# An antibody Fv against a bacterial nucleotidyltransferase

Target, a bacterial nucleotidyltransferase or one domain of it: MATSLDRDKEAVLRALRPYLEGTGTRLFLFGSFARGEGRQASDLDLALLSPVPLKDLMPLLREALEEAPVVRRVDLVDLAEAEPAFRERVLREGVLWAEF

Starting Fv: VH: EVQLVESGPALVKPTQTLTLTCSFSGFSLSTSPVGVSWIRQPPGKALEWLALIYIGPIIDYITYSSSLKTRLTISKDTSKSQVVLTMTNMDPVDTATYYCARDVYYGSVGGYLMDLWGRGTLVTVSS VL: QPVLTQPPSASGTPGQRVTISCSGSSSNIGLYYVSWYQQVPGTAPKLLIYGNSNRPSGVPDRFSGSKSATSASLAISGLQSEDEADYYCAAVDISSGAGYVFGGGTKLTVL

Modelled complex:
């Protein structure tokens, strides 16, 4: 039986793929779930690293995630716009979920 | 056969706007994902990437060289199989051969790559 | 200075192995695939290596690419006179707004 995190992952991928397919964008899980410290009430912290600029697409991606059947609140970060130290930490600690 | 051909003026005066057209055949920008980059090369010098238009499933992605972005505009005309680059306020240091190239992304193995290049067009900027 | 640093020149004799380095950073080669382009004098560049180490159809297997951390390397074994050309590495660079950057190029001379 799949975990609730596994169901959330599948829902997230289904929501994002129509927008990101063919772009080479990578999706990472970070934060408490990536460290093995996630709880039922924890946010789902997600980050994108893309070889194309996502700035204008980010509002559409966030909207798609709000409409997805994900029980947790999802936080989505564009690593290209993040501070270098934060980006480096996410890439070090994060779990690769997909490459589109 | 896939081809790209650059066209535009051979001579431009300082301060003028350069308009270059990349005409291509053998592929279509309506079949995403695919793109076109512009690259220049001053005589005897290195390649310098200028701009990309990449056709995504929902939006088009446009990226410019950070040092030149205030001077560049890239656009497409899918019905004519053309991509157009404009570059404002030309200066003699902008004298170069200008290339267009097809950009593709090969998923798990490739990243972005310019798999086919035009032959280039020399643009001289002289008073 | 180019964002990606290559030696300006390299040389070898026919049959030798030559390597060309490409030094980048955590904002480009450390995050993204590397490609290599060959430019024979007087011609347009052509794709030589993509995805760090893959050869497109028609490129001899004596050309190989590799990547380690923030650097990449092109190796040419069994050097031939037709390999005399300029070689450019390239990658996406996140610090320039996810733009594409080329190395400064390496002129390879076959002696």

Numbering runs sequentially along each chain. Binder residues carry the prefix VH or VL, and residues without one belong to the target. All structures and binding effects here come from computation, not experiment.

## The site

The site centres on two target loops, E21–T23 and S50–L54. VH meets the first loop and the neighbouring Y19 and G24, and also reaches L57 and E99. VL lies against R26, L49, A80 and R87. Both chains touch the second loop. Much of the contact is nonpolar, and the hydrogen bonds go mostly to the target's backbone.

## CDR-L1 beside L49

Computed for VL L31E: much weaker binding to the target. VL L31 rests against L49 while its backbone hydrogen-bonds to R26. The glutamate keeps both contacts, reaches L91 and adds a salt bridge to R26. The likely problem is that a charge among leucines costs more in lost hydration than the salt bridge repays. The change is dropped.

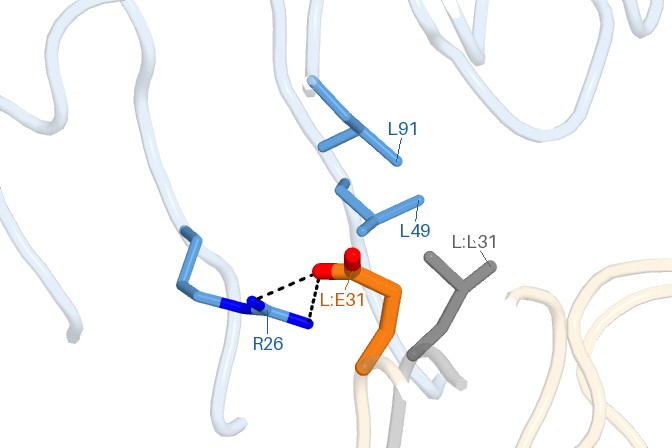
VL L31E beside R26, L49 and L91, with the old side chain in gray, the new one in orange and target residues in blue. Throughout, dashed lines are the polar contacts of just the one model drawn; a bond that most other predictions lack is treated as absent in the text.

If VL Y32G/G97A is applied to the starting design, binding is predicted to go down. The VL Y32 ring covers L49, S50 and P51, and the residue hydrogen-bonds to the S50 backbone. Glycine gives all this up and only grazes R26. VL position 97 makes no steady contact as either residue, so the missing tyrosine is the likelier cause, although it is not tested alone. Neither change is kept.

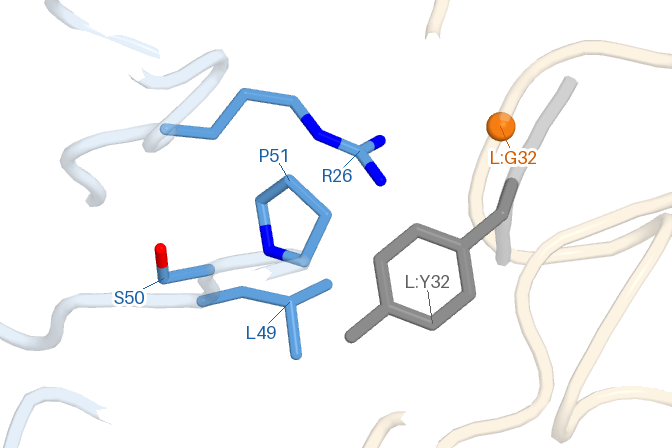
VL Y32G with R26, L49, S50 and P51.

## Around Y19–G24 and the tip of CDR-L3

The modelled interaction between the target and the VH G56I variant benefits. The glycine has no steady contact, whereas isoleucine lays a nonpolar side chain against Y19. The rest of CDR-H2 adjusts: VH P57 leaves Y19, VH I58 reaches P18, and VH Y61 gains a hydrogen bond to the Y19 backbone. A closer fit around this helical stretch plausibly explains the gain, and this becomes the best design so far.

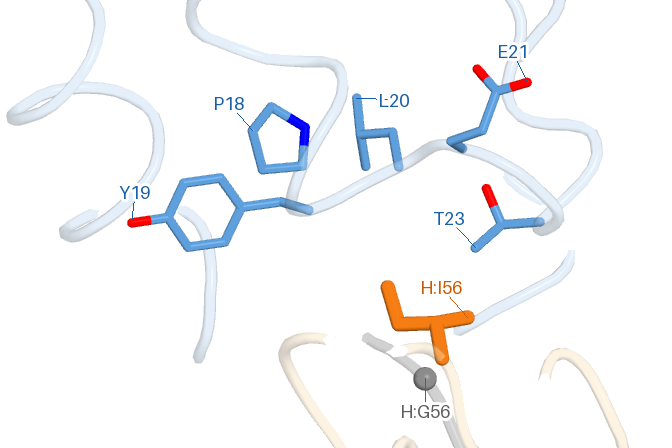
VH G56I with P18, Y19, L20, E21 and T23.

Computed for VL G97S: essentially unaltered binding to the target. Glycine and serine both only brush P53, so the added hydroxyl appears to have nothing to engage. The best design so far keeps its glycine.

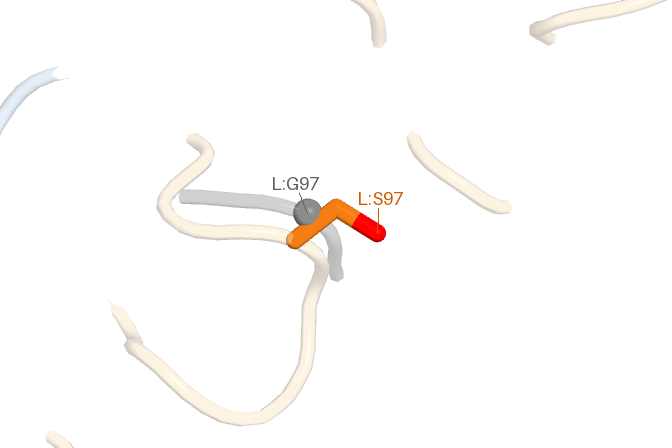
VL G97S, with no target residue near enough to be drawn.

If VH Y105V is applied, binding is expected to stay about flat. The tyrosine lies along G22, T23 and G24 and hydrogen-bonds to E99, while valine retains only the G22 contact. The contacts do not explain why this costs so little, though a hydrogen bond that water can replace often adds little net energy. The tyrosine stays.

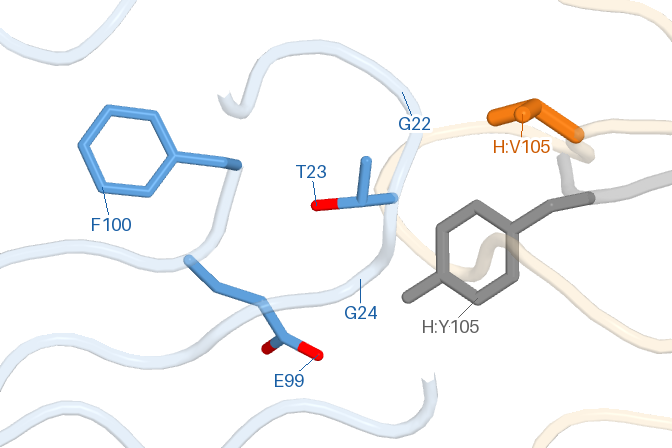
VH Y105V with G22, T23, G24, E99 and F100.

The predicted interaction between the target and the VH P33Q variant suffers badly. VH P33, in CDR-H1, sits against G22, whose lack of a side chain lets a compact ring come close. The longer, polar glutamine makes only glancing contact with E21 and G22. The penalty is large for so small a contact, so proline may also hold its own loop in shape. It is retained.

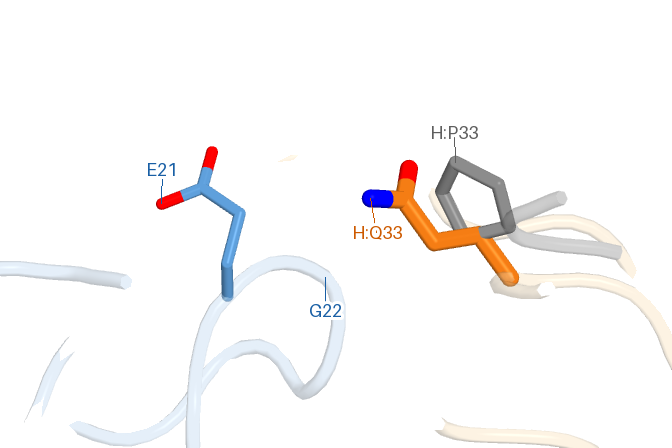
VH P33Q with E21 and G22.

Computed for VL S96R: about the same binding to the target. Neither serine nor arginine makes steady contact from this CDR-L3 position. Elsewhere, VH Y112 gains contact with T23 and VL A98 with V52, without a clear predicted benefit. The change is not adopted here.

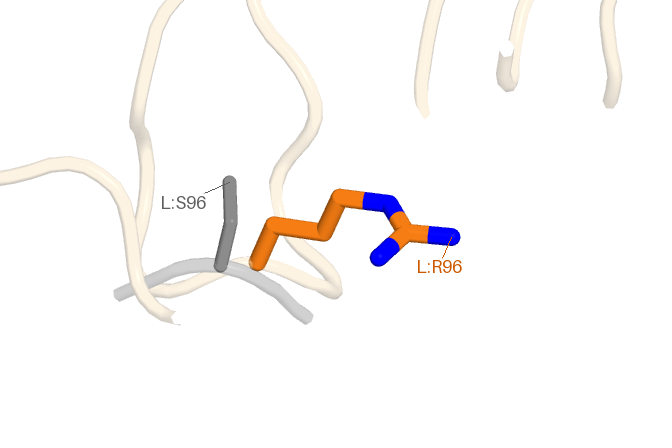
VL S96R, with no target residue within drawing range.

If VH I56L/Y112V is applied, modelled binding stays roughly level. VH L56 only skims Y19, E21 and T23, where the isoleucine sits firmly on Y19. VH V112 loses the tyrosine's hold on P51 and V52 and just grazes G22 and T23. Meanwhile VL Y33 gains a hydrogen bond to E99. That may offset the looser packing, but the separate effects are unknown. The VH G56I design remains the best so far.

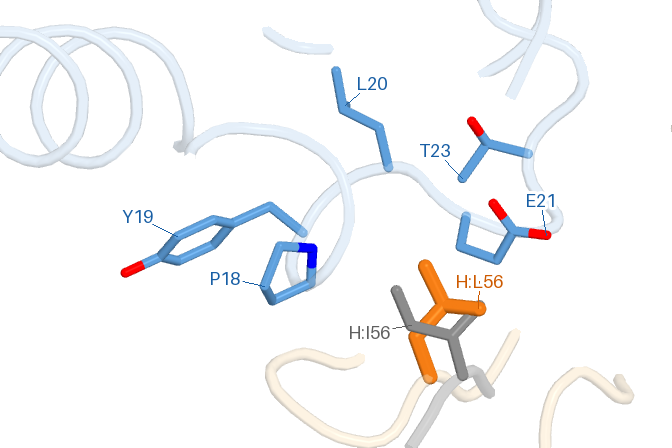
VH I56L with P18, Y19, L20, E21 and T23.

## From the P18 helix across to R87 and L91

The computed interaction between the target and the VH I58T/VL L31Q variant suffers greatly. VH T58 stays on P18 and hydrogen-bonds to its backbone, but loses the isoleucine's contact with Y19. VL Q31 keeps the backbone bond to R26 while moving from L49 and R87 to L91. Both changes make a nonpolar contact more polar, and either could be responsible, though the result echoes VL L31E. Both are dropped.

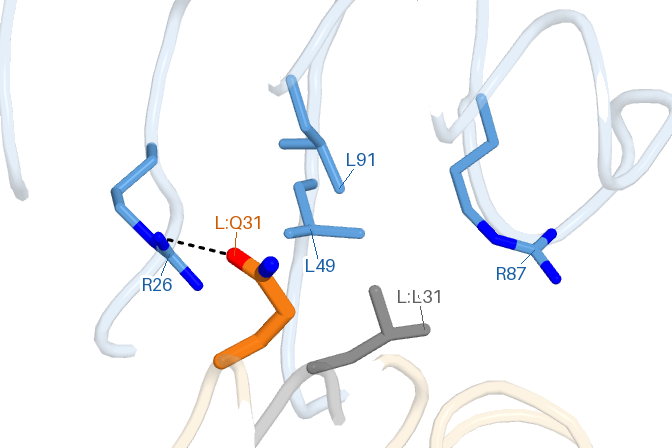
VL L31Q with R26, L49, R87 and L91.

Computed for VL L31F/I94T: far weaker binding to the target. VL F31 still bonds to R26 through its backbone, but its ring lies on R87, E88 and L91 and no longer on L49. VL T94 keeps A80 and loses the isoleucine's contact with R87. Nonpolar character alone may not be enough at VL position 31, although the threonine could also account for the loss. Neither is carried forward.

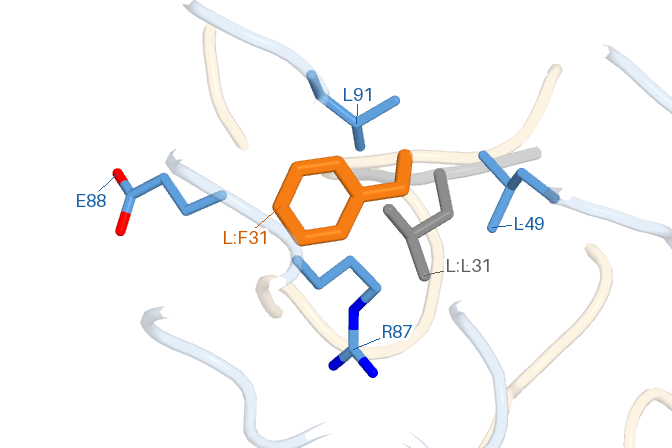
VL L31F with L49, R87, E88 and L91.

If VL L31K/Y33H is applied, binding is predicted to fall sharply. Beforehand, VL L31 contacts R26, L49 and R87, and VL Y33 lightly touches E99. The variant cannot be placed reliably on the target, so its contacts are unknown. Lysine would bring a positive charge near two arginines and a leucine, a plausible mismatch, but the histidine's share cannot be separated. The pair is set aside.

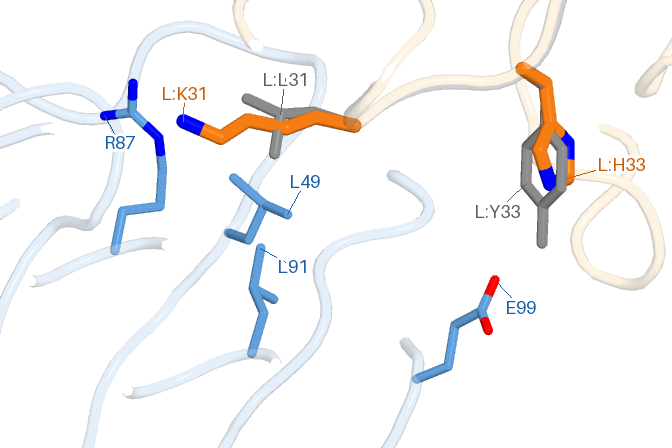
VL L31K/Y33H laid onto the earlier design's pose, with L49, R87, L91 and E99.

## The G22–T23 and P51–P53 loops

The predicted interaction between the target and the VH Y54E/VL A98P variant suffers severely. VH Y54 lies against G22 and hydrogen-bonds to its backbone, while VL A98 sits at the edge of contact with P51, V52 and P53. This variant also yields no dependable binding geometry. Glutamate replaces a ring with a charge near the acidic E21, and proline may distort CDR-L3, but both explanations are conjecture. The best design so far is unchanged.

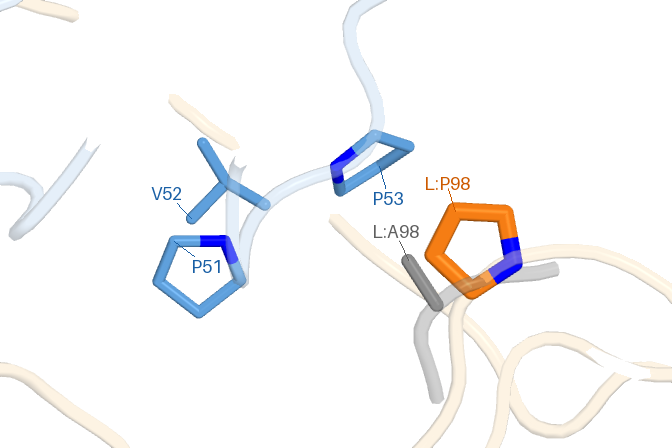
VL A98P laid onto the earlier design's pose, with P51, V52 and P53.

Computed for VH Y112F/VL S96R: tighter binding to the target. VH Y112 lies on P51 and V52, and the phenylalanine sits between T23 and P51. VH Y54 gains contact with T23 and VL A98 with V52, while VL R96 still has no steady partner. Since VL S96R alone is about neutral on the same background, the gain probably comes from the phenylalanine or from the combination. A ring without a hydroxyl may settle more easily between the two loops. Both changes join the best design so far.

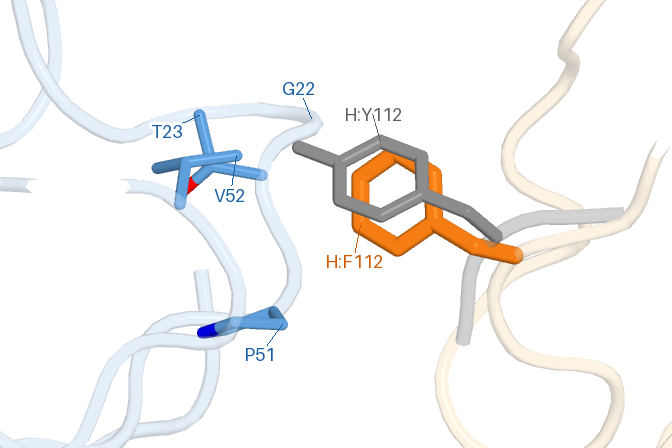
VH Y112F with G22, T23, P51 and V52.

If VH I58L/VL A98V is applied, binding is expected to go up. VL V98 extends the alanine's contact with V52 and P53 to include P51, adding nonpolar bulk against a nonpolar loop. VH L58 keeps P18 and leaves Y19, which VH I59 takes up. VH I56 also reaches T23, and VH Y61 reaches L54. Fuller packing on both sides is a reasonable explanation, though neither change can be credited alone. This is now the best design so far.

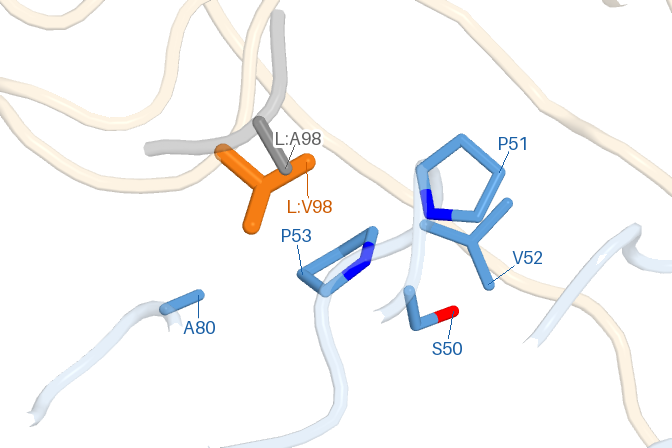
VL A98V with S50, P51, V52, P53 and A80.

The modelled interaction between the target and the VH Y61A/VL G97Y variant suffers. VH Y61 spans T23, V52, L54 and L57 and hydrogen-bonds to the Y19 backbone, whereas alanine touches only V52 and P53. VH Y54 gains V52, but VH I56 and VH I59 lose Y19, and VH L58 loses P18. VL Y97, like the glycine, has no steady contact. This suggests that VH Y61 helps seat the whole of CDR-H2, although the alanine is not tested alone. Both changes are dropped.

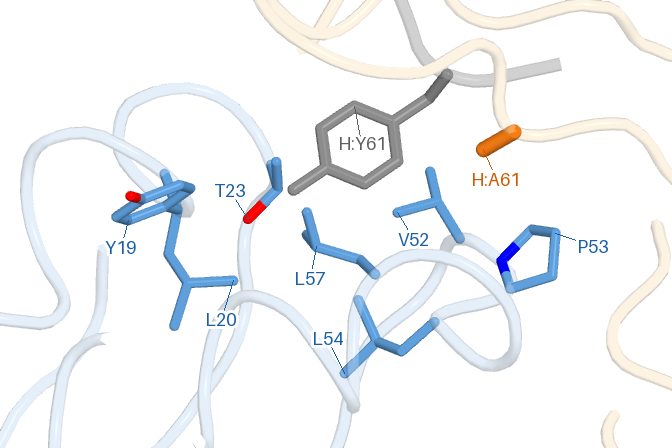
VH Y61A with Y19, L20, T23, V52, P53, L54 and L57.

## What the target wants from a binder

The best design overall carries VH G56I/I58L/Y112F and VL S96R/A98V. Its interface is modelled with confidence, and it is predicted to bind far better than the starting Fv.

Final sequence: VH: EVQLVESGPALVKPTQTLTLTCSFSGFSLSTSPVGVSWIRQPPGKALEWLALIYIIPLIDYITYSSSLKTRLTISKDTSKSQVVLTMTNMDPVDTATYYCARDVYYGSVGGFLMDLWGRGTLVTVSS VL: QPVLTQPPSASGTPGQRVTISCSGSSSNIGLYYVSWYQQVPGTAPKLLIYGNSNRPSGVPDRFSGSKSATSASLAISGLQSEDEADYYCAAVDISRGVGYVFGGGTKLTVL

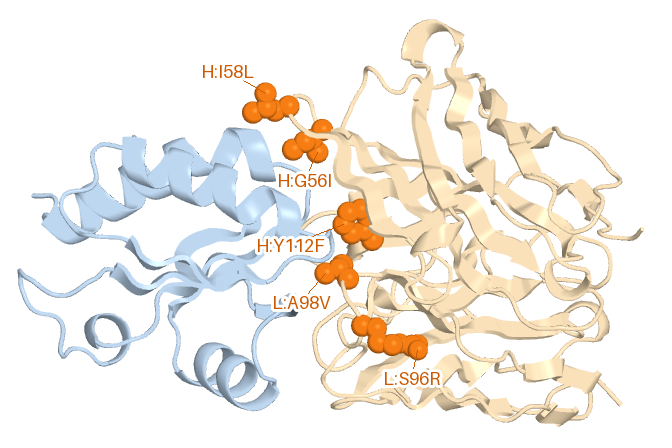
The final complex, with the target in pale blue, the binder in pale orange and the side chains that differ from the start as orange spheres.

The predictions favor close nonpolar packing, supported by hydrogen bonds to the target's backbone. Around P18 and Y19, they favor aliphatic side chains at VH I56, VH L58 and VH I59. Along the P51–P53 loop, they favor VH F112 and VL V98. Tyrosines at VH 54, VH 61 and VL 32 combine ring contact with bonds to the backbone of G22, Y19 and S50, respectively, though the evidence for each comes from paired changes.

The clearest cases for keeping a residue are VH P33 against G22 and VL L31 against L49. Every design that replaces that leucine is predicted to bind far worse, even the one that gains a salt bridge. VH Y105 and VL positions 96 and 97 look more tolerant.

The predictions argue against putting charged or polar side chains into the nonpolar contacts, and against cutting the tyrosines at VL 32 and VH 61 down to glycine or alanine.